# Designing a minibinder against a VRR-NUC domain protein

The target is a VRR-NUC domain-containing protein from the Terrabacteria group, possibly a single domain of it.

Target sequence: MPKQIDHNQPEIVAALRAAGATVQHLHEVGKGCPDLLVGFRGVNYLLEIKNPNTKGKLTPAEAGWHLMWCGSSMIVNSIDEALAAIGALA

Its binding site is an exposed strand edge flanked by helices, which a 70-residue minibinder covers.

Starting binder: SRIERLVREYRAGEKWFVAESTEEAMELGRRLAERLGLRAPTLIYVKRENGRIRKYFRIPEGPAPYYDVR

The predicted pose of the binder on its target:
């Protein structure tokens, strides 16, 4: 089942693209997959976006995904945090 | 060494560590997992705190709810 799109996700995606990143939405993958795959200056990043207005928890599927994933992933909930996560802020 | 200190802190019960960059968090998390014999490397929280961006990282454990990073 696709995960719900967070309220601030469109604003974060727009900011990432404006900074020069390529963004692929992953919400249709399901199974707890993070929200975004972001390419920036030769590096791939997986970003999970949490809205401050949510319940403040990872869903069980999201928690399971992060536990099983043998790469890195990142959690952000604002434009500034997302830009900092990929190194687009100086 | 920095990694030897992180291993000792993890074994003493510390769960969250601070990095100065995303790349450092990824690298230290990978090395920490290797030293501990763990397969799951790094979950990174990037948080604005008091006007400053902080990058916390941990090795994920179990089906955990949100935790304060402090």
């Amino acid at each position: 089942m696709p995960k719900q799109i967070d309220h601030n996700q469109p604003e974060i995606v727009a900011a990432l693209r404006a900074a020069g990143a390529t963004v692929q939405h992953l919400h249709e993958v399901g199974k707890g997959c993070p929200d975004l795959l972001v390419g920036f200056r030769g590096v791939n990043y997986l970003l999970e976006i949490k809205n401050p207005n949510t319940k403040g928890k990872l869903t069980p599927a999201e928690a399971g995904w992060h536990l099983m994933w043998c790469g890195s992933s990142m959690i952000v909930n604002s434009i500034d945090e997302a830009l900092a996560a990929i190194g687009a802020l100086a | 060494s920095r990694i030897e200190r992180l291993v000792r802190e993890y074994r003493a019960g510390e769960k969250w560590f601070v990095a100065e960059s995303t790349e450092e968090a990824m690298e230290l998390g990978r090395r920490l997992a290797e030293r501990l014999g763990l397969r799951a490397p790094t979950l990174i929280y990037v948080k604005r705190e008091n006007g400053r961006i902080r990058k916390y990282f941990r090795i994920p454990e179990g089906p955990a709810p949100y935790y304060d990073v402090r």

Residues belong to the binder unless marked as the target's. Initially, T42, I44 and V46, in and just before strand 2, form backbone hydrogen bonds with target S73 and I75. On one side, R48, I53 and K55 meet the helix carrying target D80, E81 and A84. On the other, R39 reaches target M68 and C70.

All structures and binding outcomes here are computed, with no experiment behind them. Each trial mutates the parent, meaning the best design so far.

## Trial 1

Is predicted binding tighter or looser after L43Q/I53N?

Result: Looser. Q43 keeps leucine's contacts with target H66 and I75. In strand 3, N53 leaves target D80 and E81 for a hydrogen bond to the target A90 backbone, and the binder shifts. Both mutations make a hydrophobic packing residue polar, which may explain the decline.

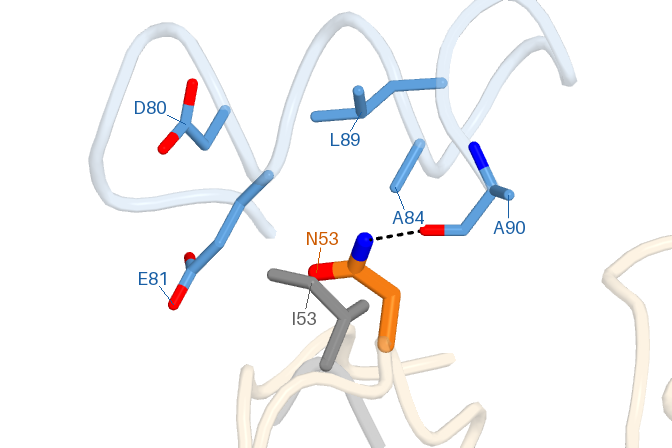
I53N near target D80, E81, A84 and A90, with the old side chain gray, the new one orange and the target blue. Here and below, any dashes link polar atoms that lie close in one sampled model; the text counts only contacts that most of the models share.

## Trial 2

What is the predicted effect of K47R/Y66F on binding?

Result: Neutral. Position 47 only grazes the target either way. In helix 3, F66 meets target M68, where Y66 had no stable contact, but the binder moves and R39 and P41 leave target C70. The parent stays.

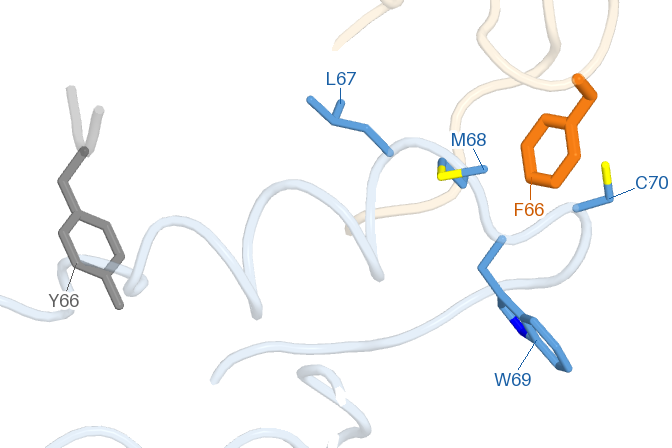
Y66F near target L67, M68 and C70, with the old binder overlaid on the new pose.

## Trial 3

Compared with the parent, does R39H/Y45F improve predicted binding?

Result: No, it declines. H39 still touches target C70 but loses arginine's hydrogen bond to the target M68 backbone, perhaps because histidine is shorter. F45 rests against target I75 as tyrosine does, though the missing hydroxyl could also matter.

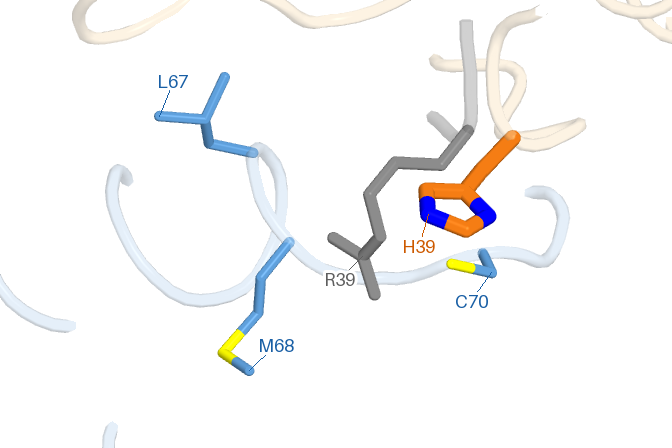
R39H beside target L67, M68 and C70.

## Trial 4

Up, down or flat: where does R39I/I44N send predicted binding?

Result: Far down. The variant has no reliable placement, so its contacts are unknown. Isoleucine cannot supply R39's side-chain hydrogen bond, and asparagine puts a polar group in the paired strand where I44 lies against hydrophobic target M74. Either could be responsible.

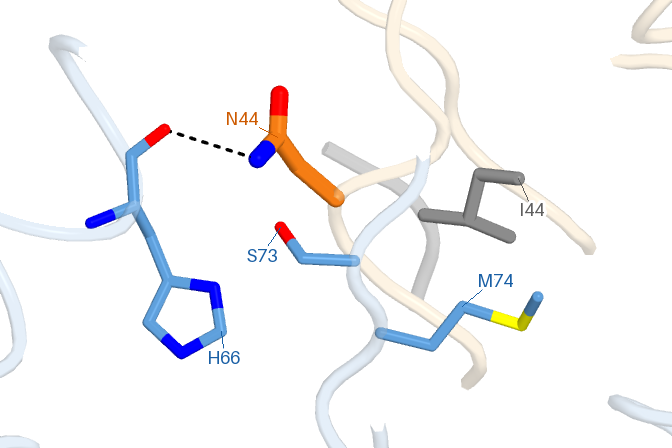
I44N with target H66, S73 and M74.

## Trial 5

Would T42N/K55Y/P65S be expected to make binding worse or better?

Result: Better. N42 keeps the backbone bond to target S73, adds one to target G71 and touches target S72, plausibly extending the strand pairing. Y55 stays against target A84 without lysine's hydrogen bond. S65 makes no stable contact, but neighboring Y66 now meets target A63 and L67. The contributions cannot be separated, and all three mutations enter the new parent.

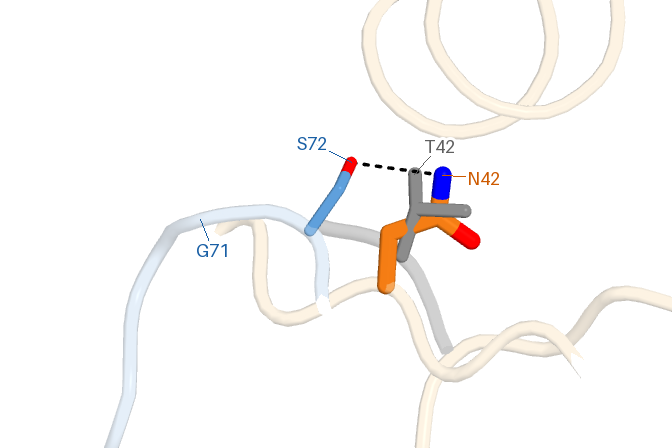
T42N beside target G71 and S72.

## Trial 6

Is I44Q/E49Y/Y66F predicted to bind less well than the parent?

Result: Yes, less well. Q44 preserves the backbone pairing but sets a polar amide by target M74, probably a poorer match. F66 loses tyrosine's contacts with target A63 and L67, while position 49 stays outside the interface.

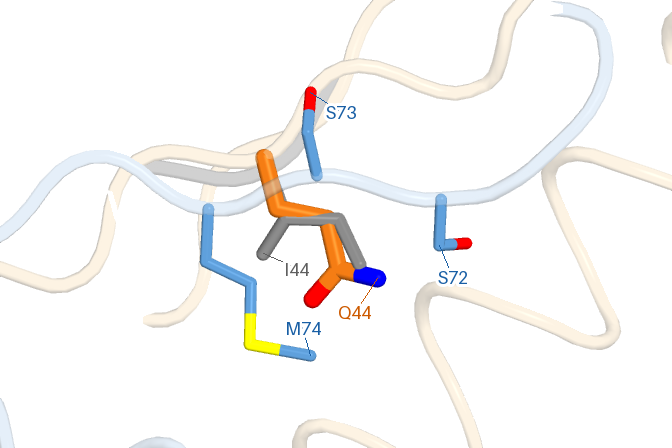
I44Q alongside target S72, S73 and M74.

## Trial 7

Does N42Q/V46P/E49D give tighter or looser modelled binding?

Result: Neither, really. Proline has no backbone NH, and P46 loses the bond to target I75 while still touching target V76 and A85. A hydrogen bond from Q42 to target S72 and a salt bridge from K47 to target E81 may compensate. D49 makes no stable contact. The parent stays.

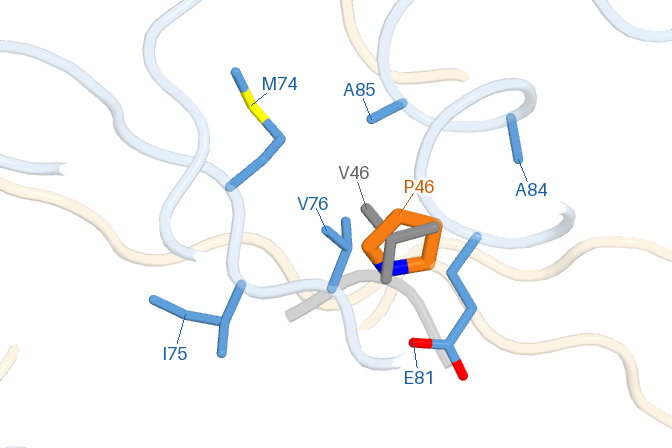
V46P among target I75, V76, E81 and A85.

## Trial 8

How does E20D/L38V affect computed binding?

Result: Positively. Neither loop position has a lasting target contact before or after, so the effect appears indirect. The shorter side chains may reshape the loops: R39 gains a hydrogen bond to the backbone of target W69, and N42 bonds to those of target H66 and W69 while releasing target G71. Both mutations are carried forward.

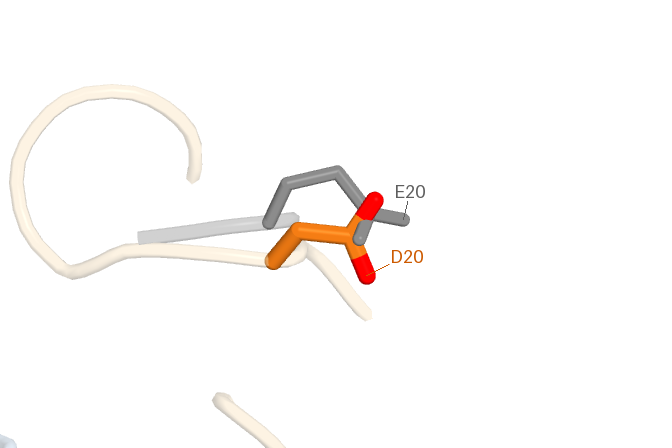
E20D, with no target residue close enough to show.

## Trial 9

Does Y45F/Y66K improve on the parent's predicted binding?

Result: No, binding declines. F45 still touches target I75, but K66 gives up the ring's contacts with target A63, H66 and L67. Nearby P63 and Y67 lose contacts too, suggesting that a flexible, charged lysine seats helix 3 poorly on this largely nonpolar patch.

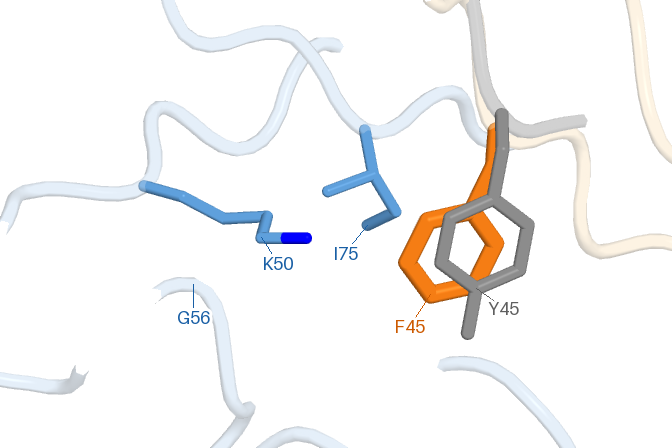
Y45F near target K50, G56 and I75.

## Trial 10

Is modelled binding up, down or flat with R48S/Y55K/Y66F?

Result: Sharply down. Short, neutral S48 loses the salt bridge to target D80. K55 only brushes target A84, which Y55 both covers and hydrogen-bonds in this parent. F66 retains target A63 and L67, trading target H66 for target L58. A weaker hold on the helix carrying target D80 is one likely cause.

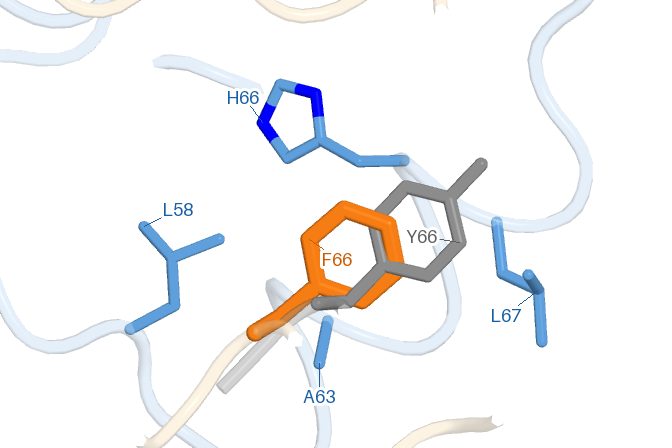
Y66F with target L58, A63, H66 and L67.

## Trial 11

Would T22N/Y45R/V46P make predicted binding worse or better?

Result: Much worse. R45 adds hydrogen bonds to target I75 and N77 and a salt bridge to target E81. However, N22 in helix 2 loses threonine's bond to the target A85 backbone, and P46 loses the pairing with target I75. The new polar contacts apparently fail to cover those losses.

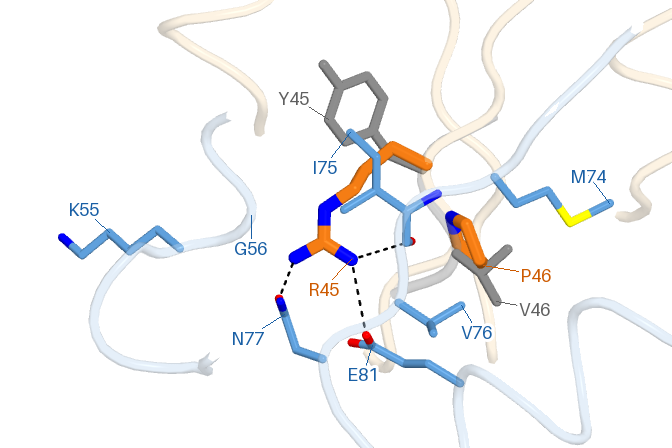
V46P and Y45R by target I75, V76, N77 and E81.

## Trial 12

Would T22N/V46P/Y55F be expected to bind less well than the parent?

Result: Yes, far less well. No dependable bound arrangement emerges. In the parent, these positions hydrogen-bond to the backbones of target A85, I75 and A84, respectively. Changing or removing all three donors may be more than the interface tolerates.

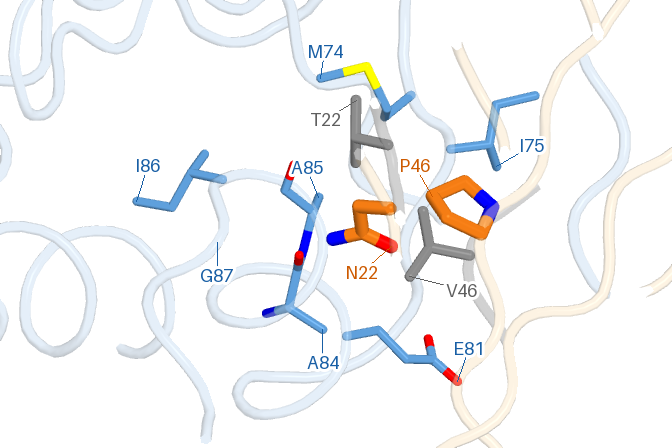
V46P and T22N near target M74, I75 and A85, with the variant overlaid on the parent's pose.

## Trial 13

Tighter or looser predicted binding after Y66F/Y67W?

Result: Much looser. F66 comes away from target A63, H66 and L67. Bulkier W67 merely grazes target L67, whereas Y67 rests on target P60 and A63. P63 and V69 also lose contacts, suggesting that the binder's C-terminal segment disengages even though both positions remain aromatic.

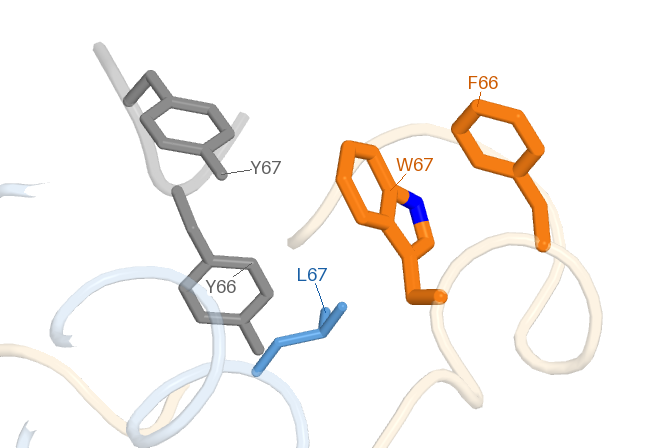
Y67W and Y66F near target L67, with the old binder overlaid on the new pose.

## Trial 14

What effect does I53R/P63Y/Y66T have on modelled binding?

Result: Strongly negative. R53 gains a salt bridge to target D80 but loses isoleucine's contact with target A84. Y63 hardly reaches target L67, where proline sits, and small T66 loses the tyrosine's contacts. The binder shifts, and the lost packing seems to outweigh the added charge pair.

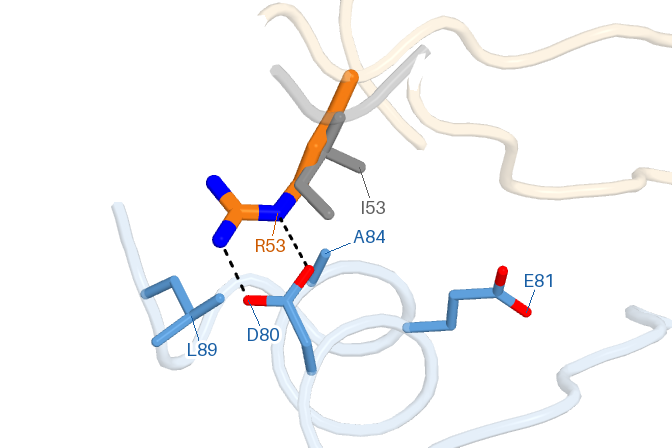
I53R among target D80, E81, A84 and L89.

## Trial 15

Compared with the parent, is V46T/V69Y predicted to improve binding?

Result: No, it declines steeply. The variant cannot be placed with confidence. Threonine keeps roughly V46's shape but brings a hydroxyl toward nonpolar target M74, V76 and A85. Tyrosine may also be too large where V69 meets target G56 and K57.

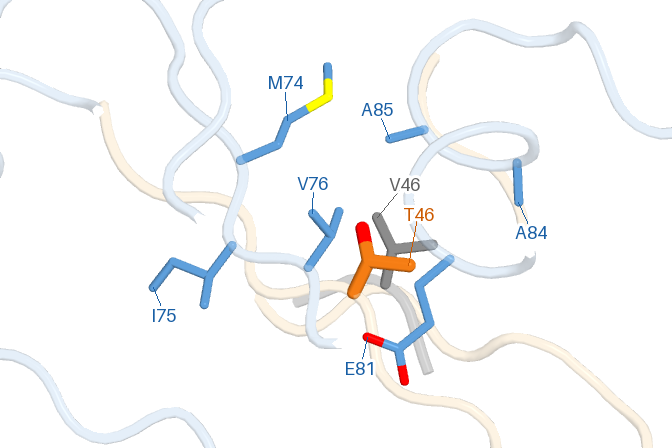
V46T with target M74, V76, E81 and A85.

## Trial 16

Up, down or flat: what does N42E/L43V/I53V do to computed binding?

Result: Far down. No trustworthy complex is available to inspect. Charged glutamate cannot donate N42's hydrogen bonds to the backbones of target H66 and W69. The smaller valines may leave gaps, position 43 against target H66 and I75, and position 53 against target A84 and L89.

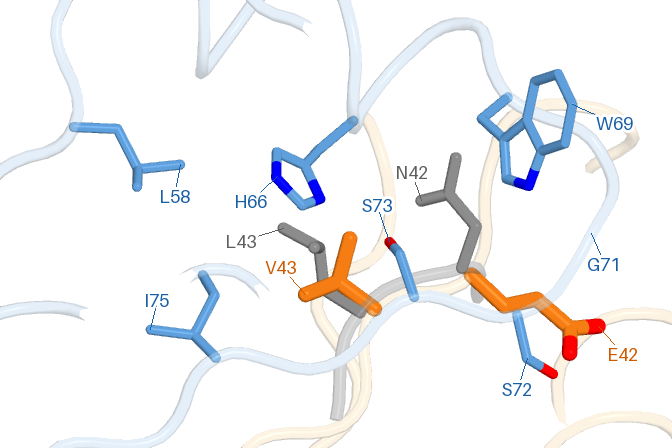
N42E and L43V near target H66, W69, S73 and I75.

## Trial 17

Is L43F/P63G/Y67F expected to make binding worse or better?

Result: Much worse. F43 keeps leucine's contacts and adds target L58. G63 nearly loses target L67, F67 leaves target P60 and A63 for target L58, and V69 detaches. Flexible glycine, the lost hydroxyl or crowding by F43 could each unsettle helix 3.

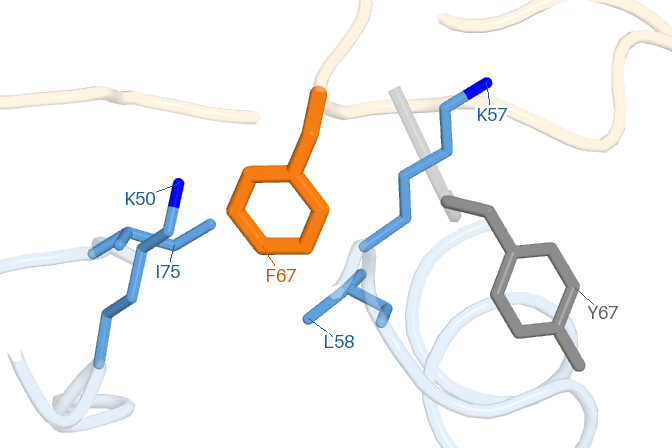
Y67F near target K57, L58 and I75, with the old binder overlaid on the new pose.

## Which design is best overall?

The design from trial 8 carries E20D/L38V/T42N/K55Y/P65S. It is predicted to bind far better than the start, with a confidently modelled interface.

Final binder: SRIERLVREYRAGEKWFVADSTEEAMELGRRLAERLGVRAPNLIYVKRENGRIRYYFRIPEGPASYYDVR

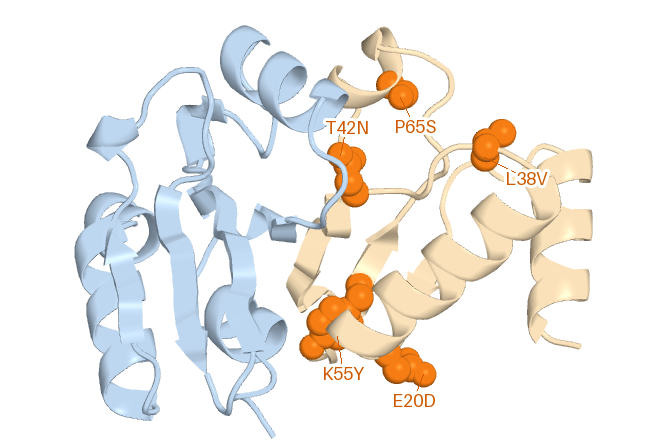
The final complex, with the target pale blue, the binder pale orange and side chains that differ from the start as orange spheres.

## What does this target want from a binder?

Every trial combines mutations, so preferences at single positions are inferences. The predictions favor a strand paired with target S73 and I75, with hydrophobic L43, I44 and V46 covering target M74, I75 and V76, and tyrosine at 45. Just before it, they favor hydrogen-bond donors facing the target backbone: arginine at 39 and an amide side chain at 42.

On one flank, the favored arrangement has T22 bonding to target A85, R48 pairing with target D80, and I53 and Y55 covering target A84. On the other, compact P63 and aromatic Y66 and Y67 lie along the helix bearing target A63 and L67, with small V69 beside them. D20 and V38 appear to help as a pair from outside the interface.

The predictions argue against polar replacements at hydrophobic contacts, changing the helix 3 tyrosines once they are engaged, and trading packing for a salt bridge. Proline at 46 is also best avoided: it costs a strand hydrogen bond and is tolerated in only one combination.